The target was a DUF4625 domain-containing protein from Alistipes, with this sequence: MKKWFLFLIFIACAIPSCELKEVGPEQTTFPVITDEGATIEDGGRVSSVQKVYVQANISNQYGAFYAQVKYDVKWTDKNGVEHTEQKSTNAYYFKATSDTVFYEAIIPAQKAGSTVYWLIVVTNENGLSSVTEAQQYSVYAI

The starting binder was a nanobody, numbered sequentially along its chain: EVQLVESGGGVVQPGGSLRLSCVASRITKGSEFMAWYRQTPGNQRDWLATISRTGTTFYADSVKGRFTVSRDNAKNTVYLQMNSLRPEDTALYYCRDEKNKYWGQGTLVTVSS

A model of the two together, with the target as the first chain:
Amino acid sequence: MKKWFLFLIFIACAIPSCELKEVGPEQTTFPVITDEGATIEDGGRVSSVQKVYVQANISNQYGAFYAQVKYDVKWTDKNGVEHTEQKSTNAYYFKATSDTVFYEAIIPAQKAGSTVYWLIVVTNENGLSSVTEAQQYSVYAI
Amino acid sequence: EVQLVESGGGVVQPGGSLRLSCVASRITKGSEFMAWYRQTPGNQRDWLATISRTGTTFYADSVKGRFTVSRDNAKNTVYLQMNSLRPEDTALYYCRDEKNKYWGQGTLVTVSS
């Protein structure tokens, strides 16, 4: 059975299925994110004392060896000036099934009035990355 | 209907700089996050950077400090400023509307001595 691969669009091809010409083995080493989640929905709200737990589910066929949540905390001060802090924290191995490896990270509690933007980056030993869709939440005072 | 067009690719020497542009033919409601990817022969597309509508940025570790993503919402344009270019940065560079999953056709960057 022929395997179908993406290849550079500039390669000339005499075969009717040239877009199916196999190119390299790197596809099988690429991290595969199968799902992601958090204790808060995209666009949701948390209190200024809540941590937010975020998770990436990765195919166990090869497994990611390194995952981080990258997040940006934005707020506006009393003078209307916008501030930002950009941070990352490592995700840690949480559990695995035969098909899936689960990584979890914690975004610490943030000051009231902040908006937090975040995504998870999974990087393999070859430096190739997969990312979740970016999400956001806002922070209210207790 | 939505078409993303990259430009600014070319040939540059190692250590050089290049600025890529990505123009959307129209703004979609899902264009809150725009991203840059690159592809080398035999590989899947690698994520490089993401930028929100409000200017929040995220970078892959491999390019952090060398590449800067920015956007001009009035022009429906996203930029990638690439500094300190290396031969391994040679690739086809794509922009993407992350929410709506639209890709541009790519612009080729070649870094060679």

Every structure and binding outcome described here was computed, and none was measured.

The first mutant carried p.Phe58Trp in the binder's CDR2, where phenylalanine lay against the target's Lys70, Tyr71, Tyr117, Trp118 and Leu119. Predicted affinity fell below that of the starting design. The mutant could not be placed reliably, and the larger indole ring may have been hard to accommodate in this setting.

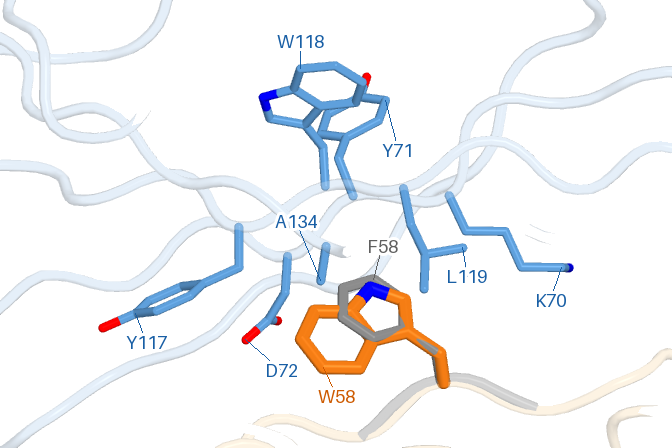
The p.Phe58Trp edit is overlaid on the earlier pose near Lys70, Tyr117 and Leu119, with the old side chain gray, the new one orange and target residues blue. Each close-up shows one of several predicted models, with close polar atoms joined by dashes; the text counts only contacts that most of the models share.

In CDR3, p.Lys99Arg replaced a lysine that only grazed the target's Glu133. This mutant scored below the starting design and had no dependable binding mode. Both side chains are cationic, so charge alone was apparently not enough here.

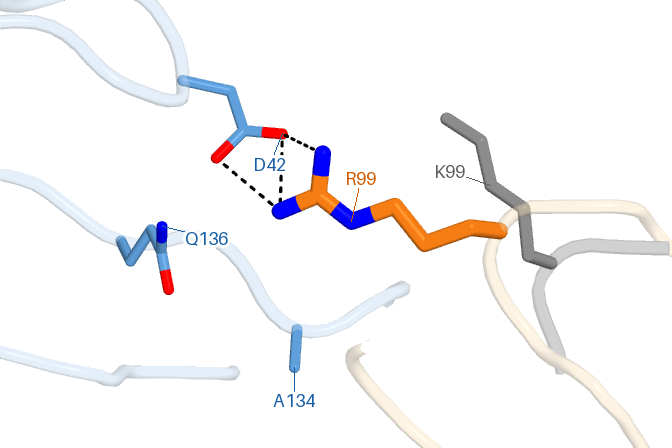
The p.Lys99Arg edit is shown with target Asp42, Ala134 and Gln136.

The edit p.Phe58Leu exchanged the ring resting on target Tyr117, Trp118 and Leu119 for a branched aliphatic group. It was predicted to destabilize the complex, and the binder's placement became uncertain. Leucine perhaps covered this broad patch less well than a flat ring.

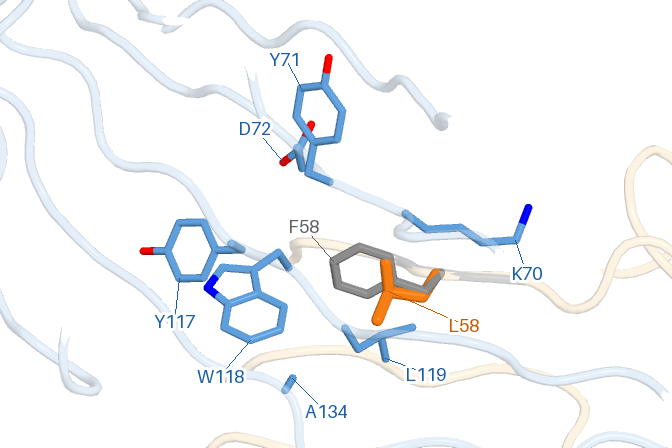
The p.Phe58Leu edit is overlaid on the earlier pose near target Tyr117, Trp118 and Leu119.

In CDR1, p.Phe33Leu altered a side chain that leaned on the target's Ala134. Predicted affinity dropped. No reliable pose emerged to show why, but simply keeping the position hydrophobic did not seem to suffice.

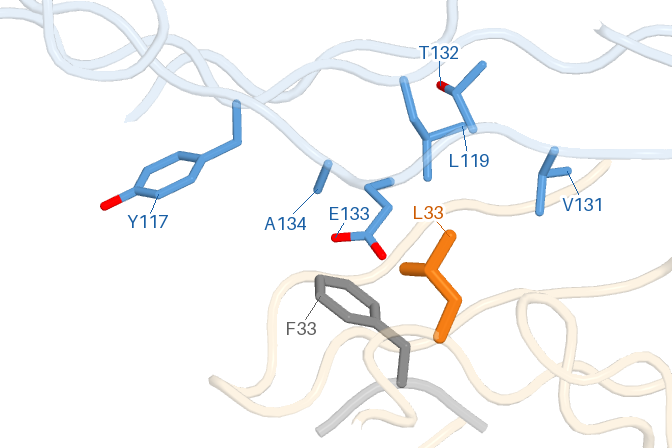
The p.Phe33Leu edit is shown with target Tyr117, Leu119 and Ala134.

With p.Phe33Val, the same neighbor of target Ala134 became shorter and branched close to the backbone. The mutant scored below the starting design, again without a trustworthy pose. Like leucine, valine may have given up the ring's packing while offering nothing in exchange.

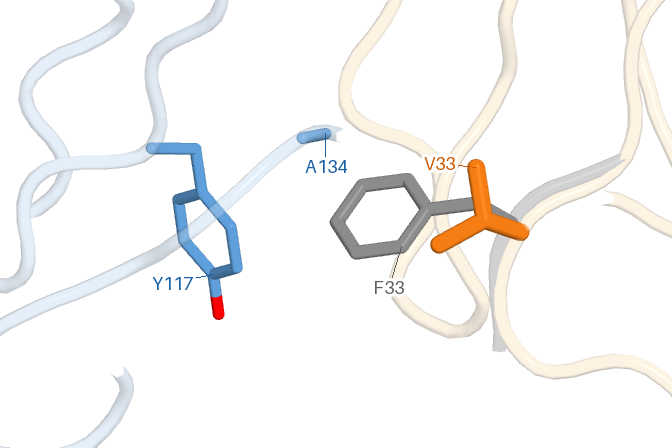
The p.Phe33Val edit is overlaid on the earlier pose beside target Tyr117 and Ala134.

The next mutant combined p.Thr50Met and p.Phe58Trp in CDR2, where Thr50 brushed target Leu119 and Phe58 covered the patch around it. The pair was predicted to destabilize the complex and left the pose unresolved. Tryptophan had already scored lower alone, so methionine's own effect was unclear.

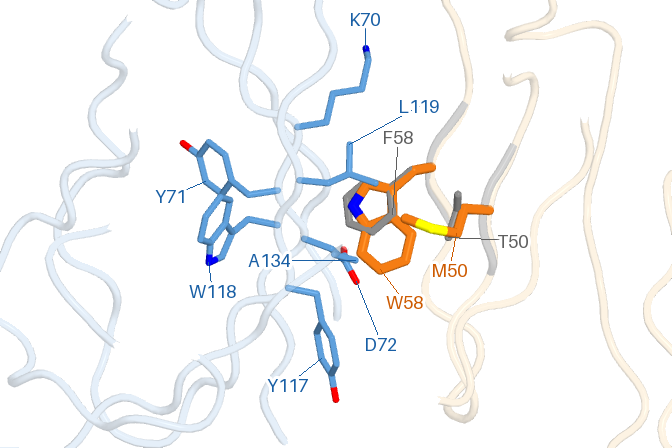
The p.Thr50Met and p.Phe58Trp edits are overlaid on the earlier pose near target Lys70, Tyr117 and Leu119.

The edit p.Thr56Ser removed a methyl group from a CDR2 residue that hydrogen-bonded to target Asp72 and Lys74 and packed against Asp72 and Tyr117. Predicted affinity rose sharply, making this the best design so far. Serine kept the packing and the bond to Asp72 but lost the bond to Lys74, against which the binder's Thr54 now settled. These modest changes did not explain so large a gain.

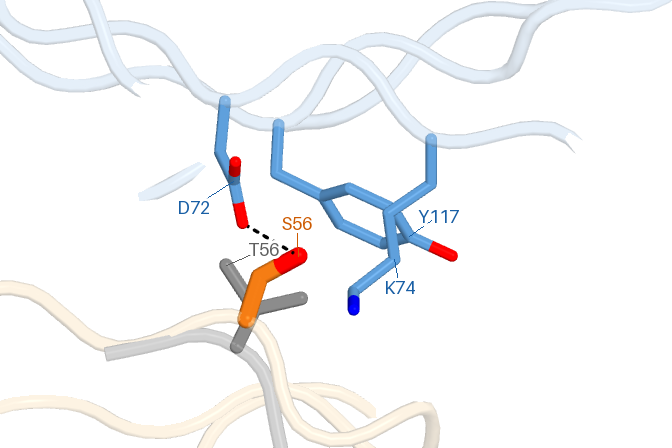
The p.Thr56Ser edit is shown with target Asp72, Lys74 and Tyr117.

Onto the Ser56 design went p.Phe33Ser and p.Phe58Trp together. Here Phe33 touched target Tyr117, Ala134 and Gln135, while Phe58 spanned Lys70 to Asp72 and Tyr117 to Leu119. The mutant scored above the best design so far, and both edits were kept.

The binder shifted, with Ser33 lying against target Glu133 and Ala134 and hydrogen-bonding to the Ala134 backbone. Trp58 gave up Tyr71 and Asp72 but reached Ala134. In the framework, Tyr37 gained packing on target Ser130 and a hydrogen bond to the Val131 backbone, while Gln44 moved from target Phe30 to Leu128. Shrinking residue 33 may have made room for the indole, although neither edit could be credited alone.

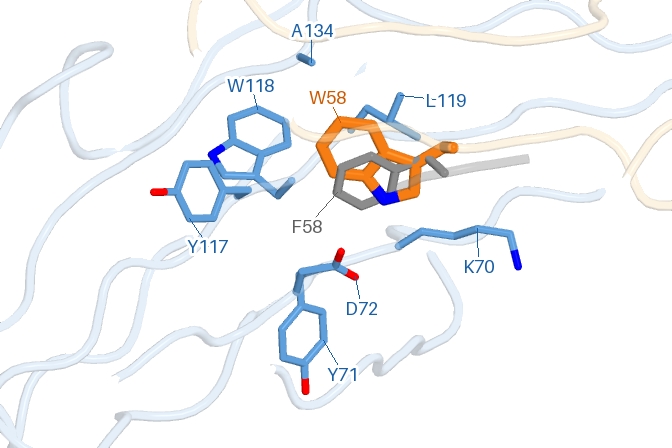
The p.Phe58Trp edit is shown with target Lys70, Tyr117, Leu119 and Ala134.

Next, p.Trp58Glu put a carboxylate in place of the ring that touched target Lys70, Tyr117, Trp118, Leu119 and Ala134. Predicted affinity fell steeply, and no convincing pose remained. Any attraction to Lys70 probably could not repay the loss of so much nonpolar surface.

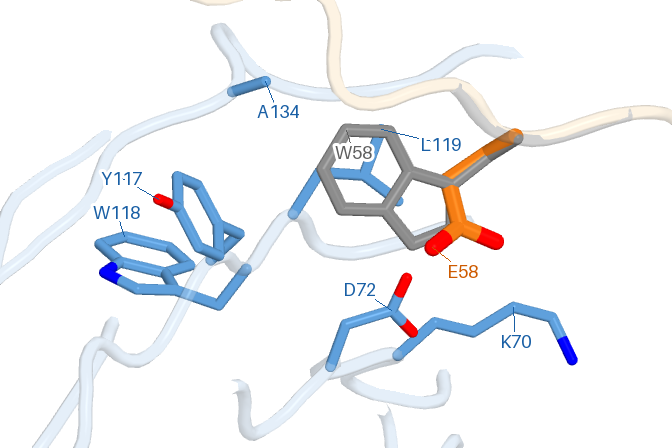
The p.Trp58Glu edit is overlaid on the earlier pose near target Lys70, Tyr117 and Leu119.

The edit p.Thr50Asp changed a residue that now packed against target Leu119. It was predicted to destabilize the complex severely, and the binder found no reliable position. A charge beside a leucine would have to shed water without gaining a partner, a likely source of the penalty.

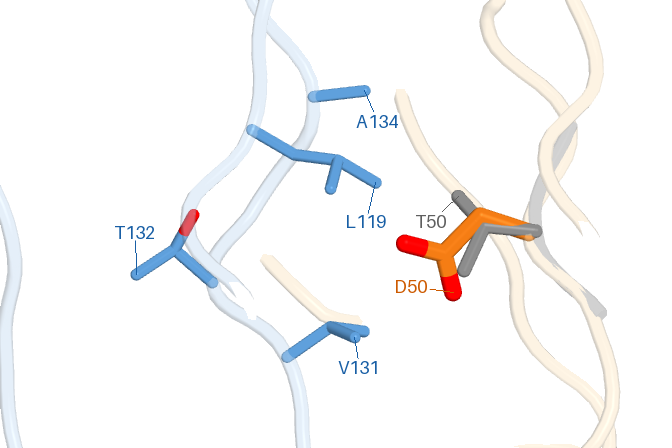
The p.Thr50Asp edit is overlaid on the earlier pose near target Leu119, Val131 and Ala134.

In CDR2, p.Arg53His replaced an arginine that formed a salt bridge with target Asp42 and lay along Gln136. The mutant scored far below the best design so far. Histidine hardly reached Gln136 and made no salt bridge, and the binder's Lys101 also lost its ion pair with target Glu36. Being short and mostly neutral, histidine was probably a poor partner for Asp42, and new contacts elsewhere did not compensate.

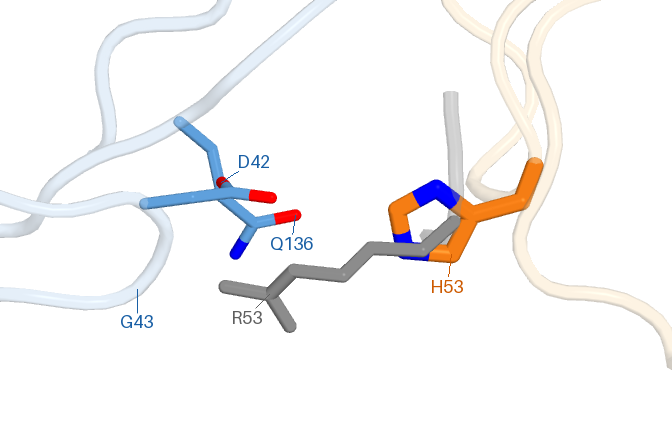
The p.Arg53His edit is shown with target Asp42, Gly43 and Gln136.

The edit p.Lys99Met removed the charge from a side chain now resting against target Glu133. A large fall in predicted affinity followed. The pose shifted, with the Met99 backbone and the binder's Ser33 hydrogen-bonding to Glu133, while the salt bridge from binder Lys101 to target Glu36 disappeared. Lysine may have helped hold CDR3 in place against this acidic surface, in a way that even arginine had not reproduced.

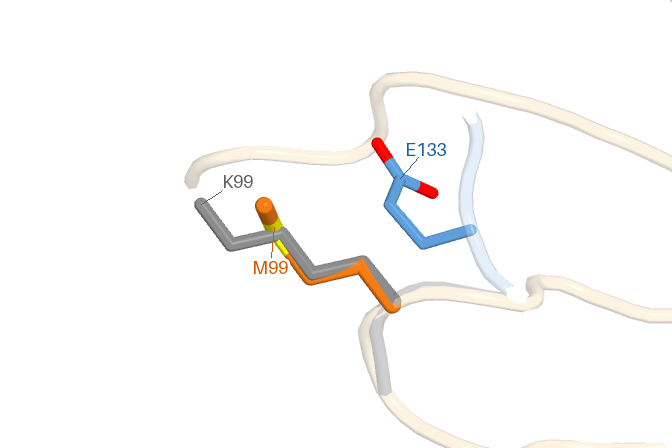
The p.Lys99Met edit is shown beside target Glu133, with the old binder laid onto the new pose.

Another mutant paired p.Ser52Asn with p.Ser56Phe in CDR2, where Ser52 skimmed target Ala134 and Ser56 rested on Tyr117. Predicted affinity was essentially unchanged, and neither edit was retained. Asn52 made only glancing contacts, whereas Phe56 packed against target Asp72, Thr84 and Tyr117. Position 56 seemed to have room for a ring, but the extra contact brought no net benefit in this pairing.

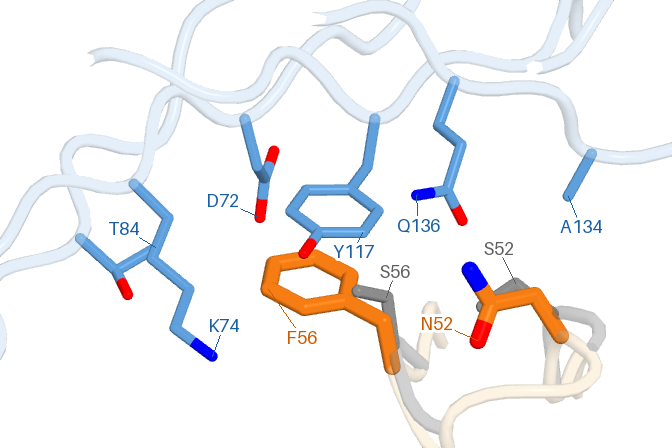
The p.Ser52Asn and p.Ser56Phe edits are shown with target Asp72, Thr84, Tyr117 and Ala134.

The edits p.Ser33Ile and p.Ser56Ala removed the hydroxyls from the serine bonded to the target's Ala134 backbone and the one beside Tyr117. This mutant scored far below the best design so far and lacked a credible pose. Isoleucine could have crowded the site while forfeiting the hydrogen bond, but its effect could not be separated from alanine's.

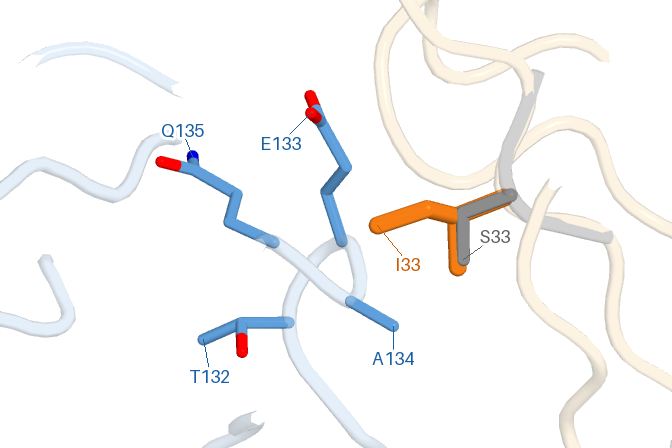
The p.Ser33Ile edit is overlaid on the earlier pose near target Glu133, Ala134 and Gln135.

In CDR3, p.Glu98Tyr swapped a glutamate lying against target Glu133 for an aromatic residue. The complex was predicted to be greatly destabilized, with no dependable pose. Removing one of two neighboring acids might have seemed helpful, but the ring was perhaps too bulky, or the glutamate may have supported the loop's shape.

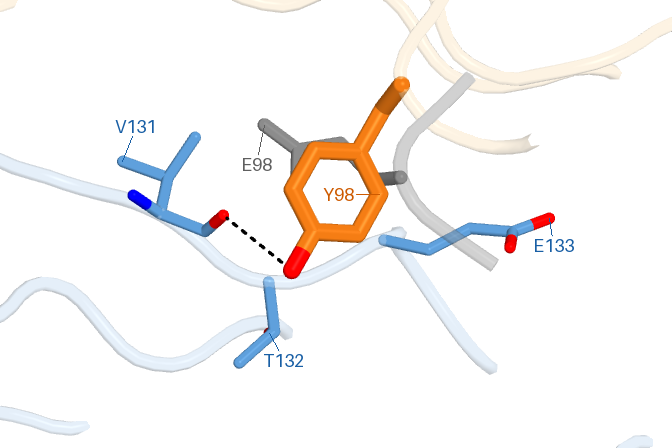
The p.Glu98Tyr edit is shown with target Val131, Thr132 and Glu133.

With p.Arg53Lys, the binder residue that paired with target Asp42 and touched Gln136 received a different basic side chain. The mutant scored about level with the best design so far and was not carried forward. Lysine preserved the salt bridge but lost the Gln136 packing. Taken with histidine, this suggested that a positive charge reaching Asp42 was what mattered.

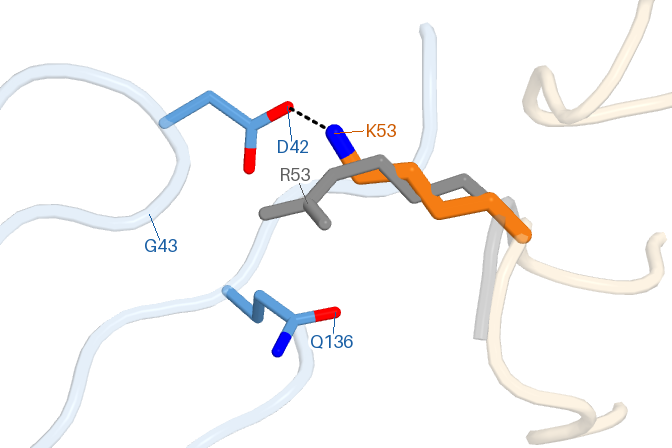
The p.Arg53Lys edit is shown with target Asp42, Gly43 and Gln136.

A further mutant joined p.Ser33Met and p.Lys99Leu, altering two residues that touched target Glu133, with the serine also bonded to Ala134. Predicted affinity dropped a long way. The binder adopted a different pose, with Met33 on target Leu119 and Leu99 on Tyr117, Ala134 and Gln135. Losing polar groups may have unseated it, though the blame could not be divided between the edits.

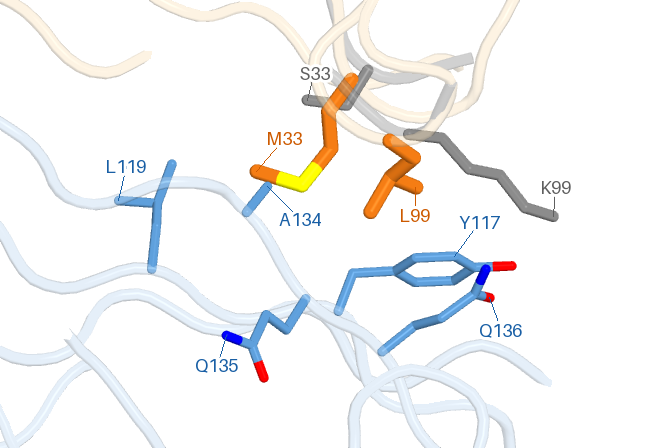
The p.Ser33Met and p.Lys99Leu edits are shown near target Tyr117, Leu119 and Ala134, with the old binder laid onto the new pose.

The edit p.Ser56Thr restored the original residue where serine, in the design carrying Ser33 and Trp58, touched only target Tyr117. It was predicted to stabilize the complex and was kept. Threonine packed against Asp72 as well as Tyr117 and hydrogen-bonded to Lys74. The binder's Gln44 returned from target Leu128 to Phe30, and its Glu98 gained contact with target Val131. Since the opposite edit had helped earlier, the preference here probably depended on the pose that came with Ser33 and Trp58.

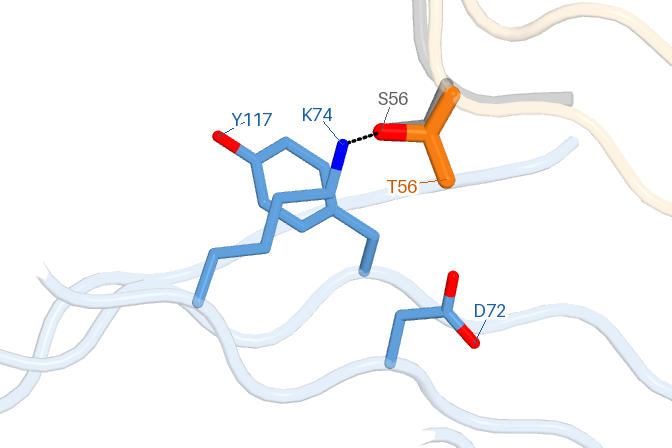
The p.Ser56Thr edit is shown with target Asp72, Lys74 and Tyr117.

This mutant was the best overall, with a confidently modelled interface and predicted affinity far above the start, from which it differed only by p.Phe33Ser and p.Phe58Trp: EVQLVESGGGVVQPGGSLRLSCVASRITKGSESMAWYRQTPGNQRDWLATISRTGTTWYADSVKGRFTVSRDNAKNTVYLQMNSLRPEDTALYYCRDEKNKYWGQGTLVTVSS

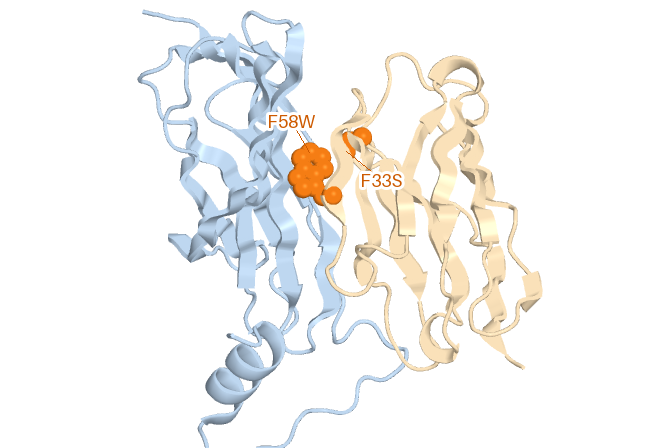
The whole final complex is shown with the target pale blue, the binder pale orange and the side chains that differ from the start as orange spheres.

For this target, the predictions favored an aromatic residue at binder position 58 over the Tyr117 to Leu119 strand, specifically tryptophan when accompanied by Ser33 at the target's Ala134 backbone. They also favored uncharged Thr50 against target Leu119, arginine or lysine at 53 for target Asp42, and, in this pose, Thr56 beside target Asp72 and Lys74. In CDR3, Glu98 and Lys99 were best left against target Glu133, with Lys101 paired to target Glu36. The modelled framework added Tyr37, Asp46 and Trp47 along the target's Leu128 to Val131 strand, and Gln44, Arg45 and Trp103 at target Phe30, though none of these was varied.

The predictions argued against acids at binder positions 50 and 58, leucine at 58, aliphatic side chains at 33, histidine at 53, tyrosine at 98 and each replacement tried for Lys99. They also favored judging edits in context, since both Trp58 and Thr56 scored lower in one background and belonged to an improvement in another.